# Designing a minibinder against a single-stranded DNA-binding protein

The surface to be covered is a stretch of β-strands and neighbouring loops on the single-stranded DNA-binding protein from Rountreeviridae. The binder is a helical protein of 87 residues.

Target sequence: MALQFNTIGFINFNKDYNKVLKSGAITVSFTSSTKNKDGEYETQYFNGLIPAKLAQHVKPFLNKELVKISGIASQAQKGYINFTILEVQQYKKETKSDVTDNDLPF

Starting binder: SSEAAEAEFRAALAAVMPEIRGDPELRAFYARVMQRPRAYVRQFMQLQQQMMQQNGGELDPATLKRLARFFLEIEAQNRARLREARQ

Here is the predicted structure of the unmutated complex.
């Protein structure tokens, strides 16, 4: 069983750093943010792979608003971690009364 | 080696300064980062590791400079978009 992940973040694609592979898969940089002790957001950046079968669905979300991102993580060569994105959904902000946890991106 | 990573980060950012001198938004964020580089160095290293994985090795100084500029642009955008999303 692969390690599963879920986060709310941005999916960033920049042609200087990301690629569309021959298979049609897309490499991306996706984010996850948490509040620190000073109340400021700290953003983490992760390597993501969008499989070819999901690419058309995800393209409208690239470099756009905050999205729900889920998938699996696996070890790669040299200790790197590969994050394969398996689902991307629109995110609508929740009411302020529902925000009580550092696991939320805002 | 957190001091070494911070020194590398500061050097990469300093190399970007001539290119952003005429961009007030990037200069403001650059100043904010340089006031507290330890708060941002981990985020930069994560992007650096992404590029090293794709590149198959260490980054040369020119690539590191381009990455530092990318970091300033995308982190500033992410922070602005996070504030907008909270509203």

Nothing here is measured in a laboratory: the structures are predicted, and each effect is judged from a computed assessment of the interface. Each variant is built from, and compared with, the best design so far, called the reference. All edits are in the binder.

## The central strands and the Tyr17 loop

What does p.Gln50Ile, in helix 3, do to the starting design?

Prediction: It scores far above the start and becomes the reference. The starting binder cannot be placed reliably, whereas Ile50 rests against target Ser29, Tyr45, Phe46 and Asn47. A branched hydrocarbon probably suits this partly aromatic patch better than a polar amide.

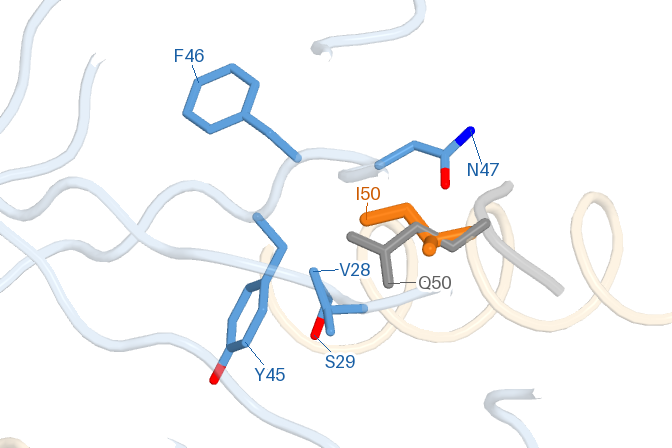
The p.Gln50Ile edit, with the old side chain gray, the new one orange, and target Ser29, Tyr45, Phe46 and Asn47 blue. Only one of the repeated predictions is pictured each time, with dashes for its possible hydrogen bonds; the text goes by what most predictions agree on, which may be fewer bonds.

How does p.Met51Val, one residue along, fare?

Prediction: It scores above the reference and is kept. Both methionine and valine lie against target Tyr17, so the contacts alone do not explain the gain.

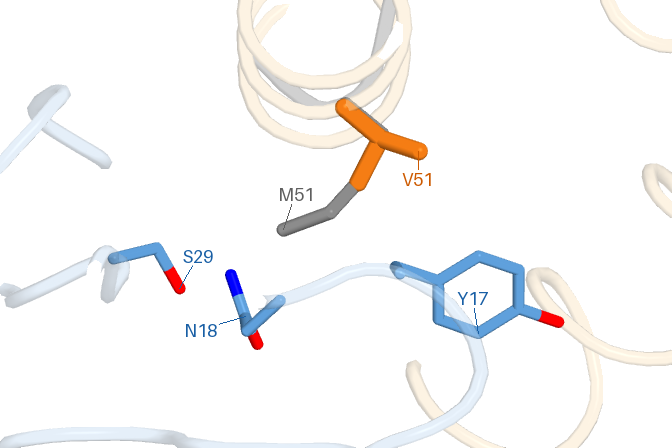
The p.Met51Val edit beside target Tyr17, Asn18 and Ser29.

What follows from p.Ile74Gly in helix 4?

Prediction: It is predicted to be severely damaging. Ile74 touches target Asn12 and Tyr45; with glycine, the binder has no dependable placement. Lost packing and a more flexible helix may both contribute.

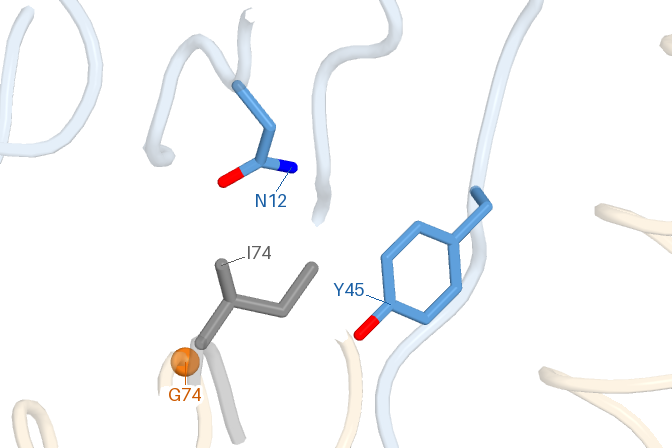
The p.Ile74Gly variant overlaid on the earlier pose, near target Asn12 and Tyr45.

What is the effect of p.Gln54Asp in helix 3?

Prediction: It scores far below the reference. Gln54 hydrogen-bonds to target Asn18, Asn47 and the Val28 backbone, while Asp54 makes only a backbone hydrogen bond to target Lys19. Aspartate is shorter and its side chain lacks a donor, which probably undoes the network.

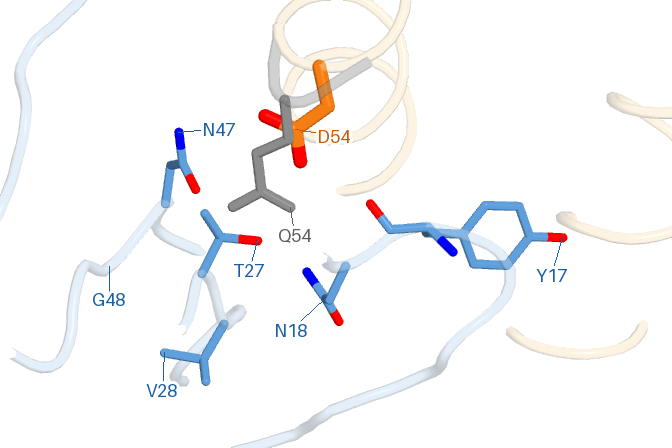
The p.Gln54Asp edit among target Asn18, Thr27, Val28 and Asn47.

How do p.Leu67Phe and p.Phe71Ser, both in helix 4, fare together?

Prediction: The pair is predicted to be highly damaging. In the reference, Leu67 meets target Tyr17 and Phe71 meets target Tyr45; the variant cannot be positioned with confidence. Crowding at 67 or losing the ring at 71 could be responsible.

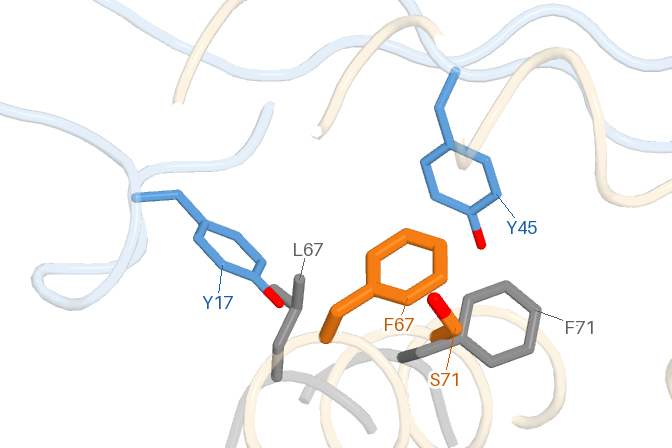
The p.Leu67Phe and p.Phe71Ser edits with target Tyr17 and Tyr45.

## Along helix 4

What does p.Arg86Glu do at the end of helix 4?

Prediction: It is predicted to be advantageous and is carried forward. Arg86 offers only a backbone hydrogen bond to target Lys93. Glu86 forms a salt bridge with target Lys35 and hydrogen-bonds to target Tyr41, suggesting that negative charge suits this lysine-bearing edge.

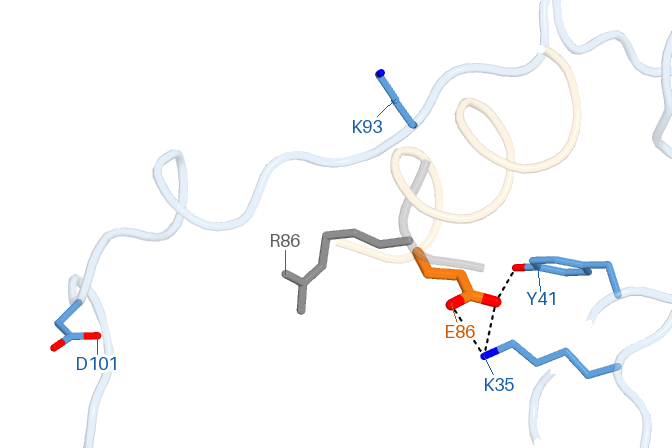
The p.Arg86Glu edit near target Lys35, Tyr41 and Lys93.

What happens when p.Leu82Phe accompanies p.Glu86Asp?

Prediction: The variant scores below the reference. Phe82 keeps leucine's contacts with target Tyr41 and Leu66 but trades Phe10 for Ile8 and Ser33. Asp86 retains glutamate's partners and adds a salt bridge with target Lys93. Elsewhere, binder Gln43 and Arg81 lose contacts, so the helices may shift, but neither edit can be singled out.

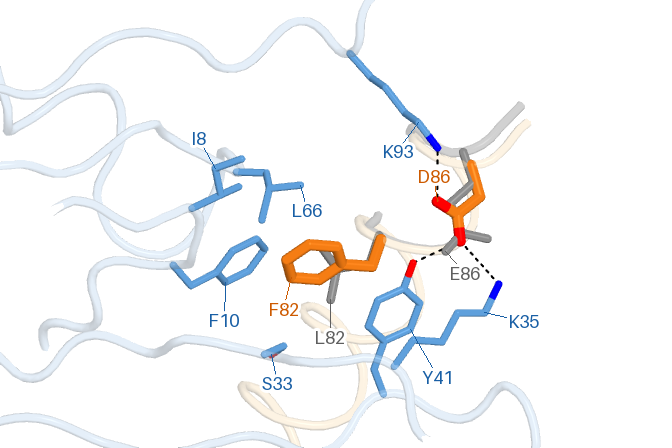
The p.Leu82Phe and p.Glu86Asp edits with target Phe10, Lys35, Tyr41 and Leu66.

How does p.Phe71Asn compare?

Prediction: It falls far below the reference. Phe71 lies against target Tyr45, and with asparagine no reliable complex emerges. A small polar amide seems a poor substitute for ring-to-ring packing.

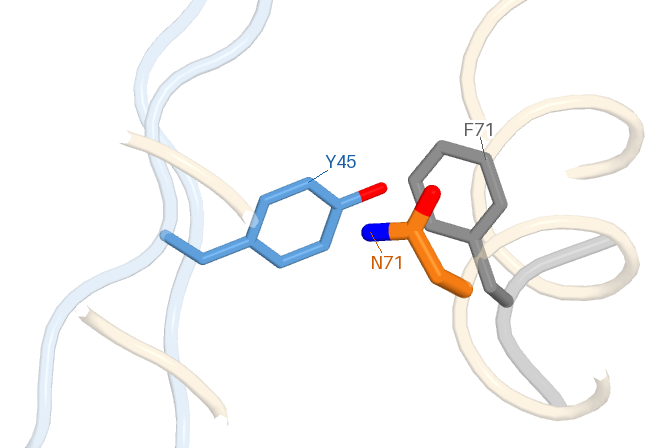
The p.Phe71Asn edit beside target Tyr45.

What comes of p.Glu25Ala in helix 2 with p.Phe70Trp in helix 4?

Prediction: The pair is predicted to be advantageous, and both edits join the reference. Neither residue at 25 touches the target consistently. Trp70 keeps phenylalanine's contacts with target Asn12 and Asn14 and adds Phe13 and Tyr17. The broader ring may help, though its contribution is not isolated.

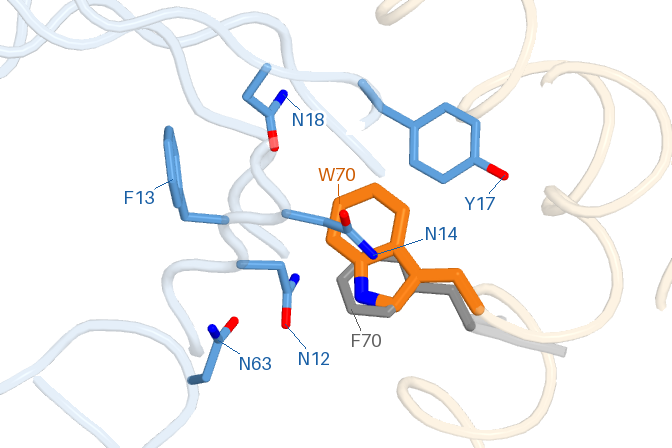
The p.Phe70Trp edit among target Asn12, Phe13, Asn14 and Tyr17.

What does p.Phe71Met do?

Prediction: It is predicted to be strongly damaging. Methionine only grazes target Tyr45, where phenylalanine sits closely. Taken with the asparagine variant, this suggests that the position needs a ring as well as hydrophobicity.

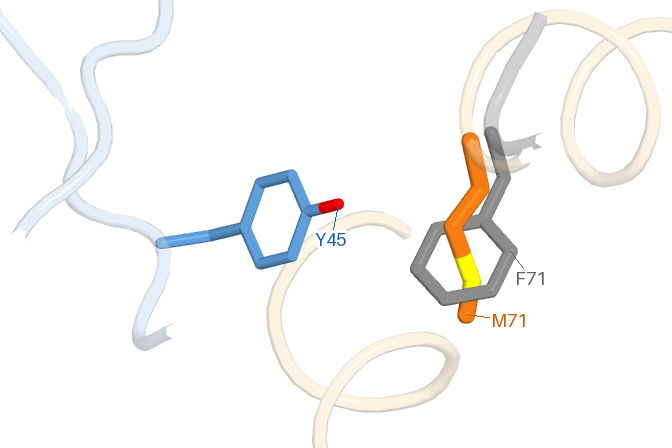
The p.Phe71Met edit beside target Tyr45.

How does p.Leu67Phe fare alongside p.Glu86Gln?

Prediction: The variant scores far below the reference. Phe67 keeps leucine's contacts with target Tyr17, but binder Thr63 loses its own. Neutral Gln86 still hydrogen-bonds to target Tyr41 but gives up the salt bridge with Lys35. Either edit, or both, may account for the drop.

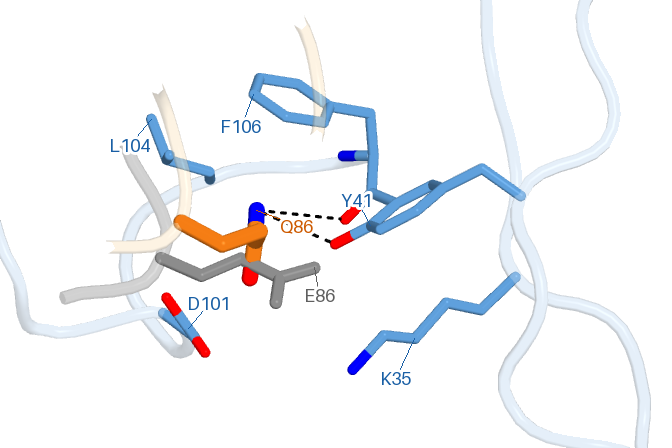
The p.Glu86Gln edit near target Lys35 and Tyr41.

What follows from p.Gln77Thr with p.Arg81Lys?

Prediction: The pair is predicted to be tolerated, and the reference stands. Gln77 has no steady partner, and Thr77 merely brushes target Asn63. Lys81 preserves arginine's contacts with target Phe10 and Lys64, losing the hydrogen bond to the Asn63 backbone. Another long, basic side chain appears sufficient.

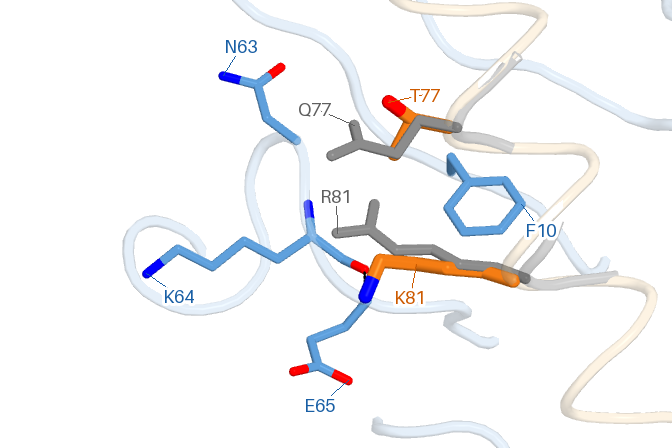
The p.Gln77Thr and p.Arg81Lys edits with target Phe10, Asn63 and Lys64.

## The strand from Glu40 to Asn47 and its surroundings

What is the effect of p.Gln46Ile in helix 3?

Prediction: It scores far below the reference. Gln46 hydrogen-bonds to the backbone of target Tyr45, whereas isoleucine can only lean on that residue. The backbone here probably needs a polar partner.

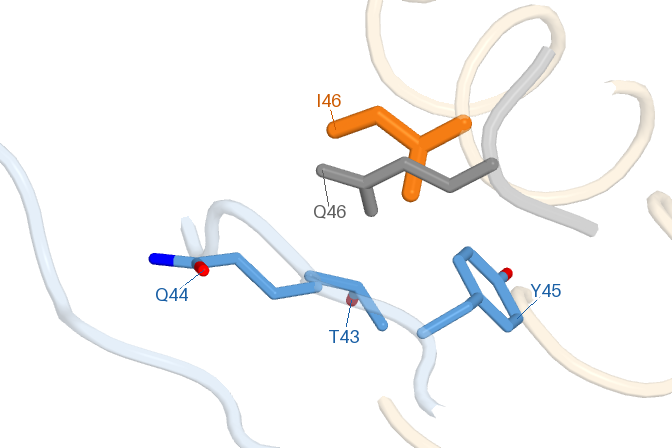
The p.Gln46Ile edit along target Thr43, Gln44 and Tyr45.

How does p.Arg83Thr in helix 4 compare?

Prediction: It scores about level with the reference and is not kept. Both side chains only skim target Tyr41, so there seems little to gain or lose.

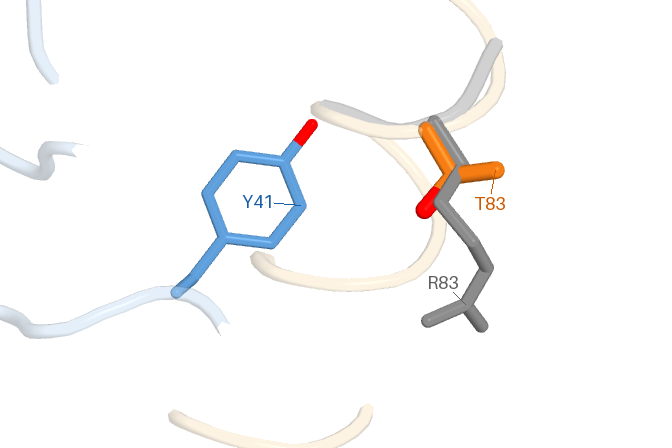
The p.Arg83Thr edit near target Tyr41.

What does p.Ile50Ala do in helix 3?

Prediction: It is predicted to be severely damaging. Ile50 spans target Tyr45, Phe46 and Asn47, while alanine reaches only Asn47. Since glutamine also fares poorly, the site appears to need both bulk and nonpolar character.

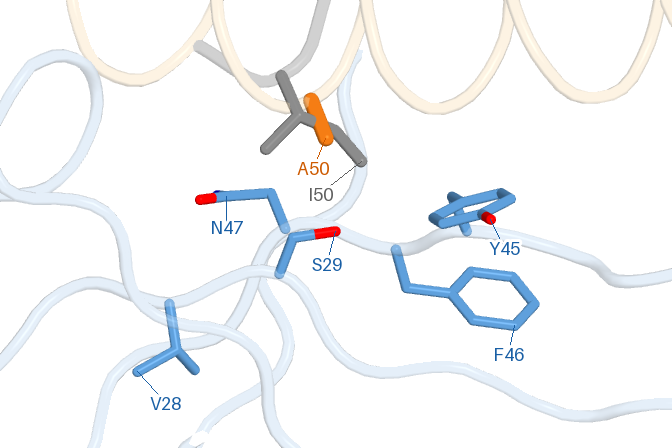
The p.Ile50Ala edit with target Tyr45, Phe46 and Asn47.

What happens with p.Gln54Glu, one turn along?

Prediction: It lands far below the reference. Gln54 now hydrogen-bonds to target Asn18, Thr27, Asn47 and the Val28 backbone; glutamate makes only glancing contacts. Because glutamate matches glutamine in length, both acids probably suffer from their charge or the missing amide donor.

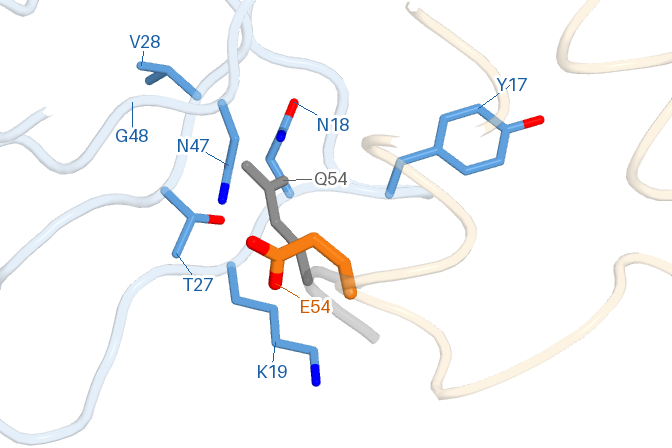
The p.Gln54Glu edit among target Asn18, Thr27, Val28 and Asn47.

How does p.Trp70Tyr in helix 4 fare?

Prediction: It is predicted to be tolerated, though tryptophan stays in the reference. Tyr70 holds target Asn14 and Tyr17 but releases Asn12 and Phe13, suggesting that tryptophan's full reach is dispensable.

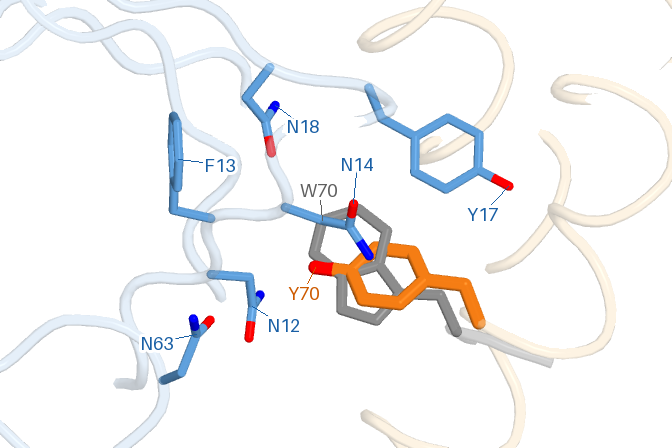
The p.Trp70Tyr edit among target Asn12, Phe13, Asn14 and Tyr17.

What comes of p.Arg32Gln in helix 2?

Prediction: It scores much the same as the reference and is not adopted. Arginine's salt bridge with target Glu40 gives way to a faint touch. That charge pair may add little, as is common where water competes for both partners.

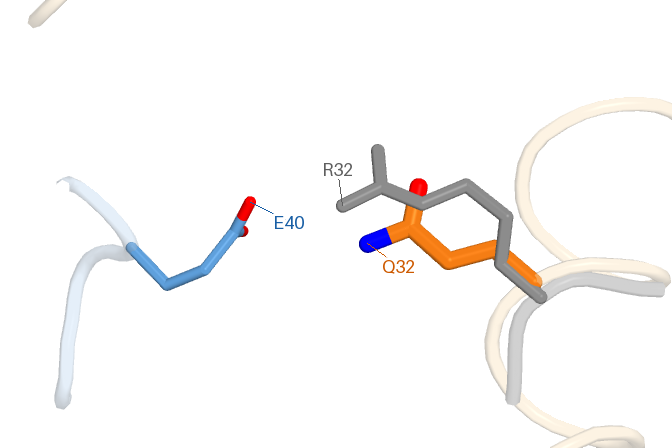
The p.Arg32Gln edit beside target Glu40.

## The whole interface

The best design carries p.Glu25Ala, p.Gln50Ile, p.Met51Val, p.Phe70Trp and p.Arg86Glu. It scores far above the start, and its interface is predicted with confidence.

Final binder: SSEAAEAEFRAALAAVMPEIRGDPALRAFYARVMQRPRAYVRQFMQLQQIVMQQNGGELDPATLKRLARWFLEIEAQNRARLREAEQ

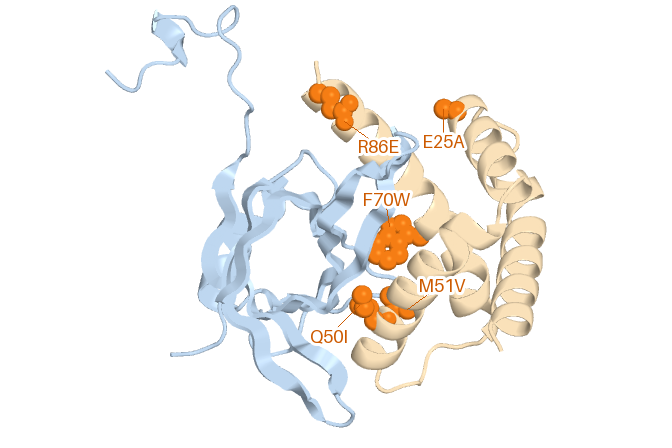
The final complex, with the target pale blue, the binder pale orange and side chains that differ from the start as orange spheres.

The predictions favor a hydrophobic cluster around target Tyr45: a bulky aliphatic residue at binder position 50, phenylalanine at 71 and isoleucine at 74. Beside it, they favor glutamines at 46 and 54, whose amides hydrogen-bond to the target's strands.

At the target's Tyr17 loop, the preferred binder residues are valine at 51 and tryptophan or tyrosine at 70. Leucine is the cautious choice at 67, although phenylalanine is never tested alone. Near target Lys35 and Tyr41, glutamate at 86 with leucine at 82 fares best. Binder positions 32, 77, 81 and 83 accept the substitutions tried.

The predictions argue against shrinking 50 or 74, removing the ring at 71, making 46 hydrophobic or placing an acid at 54.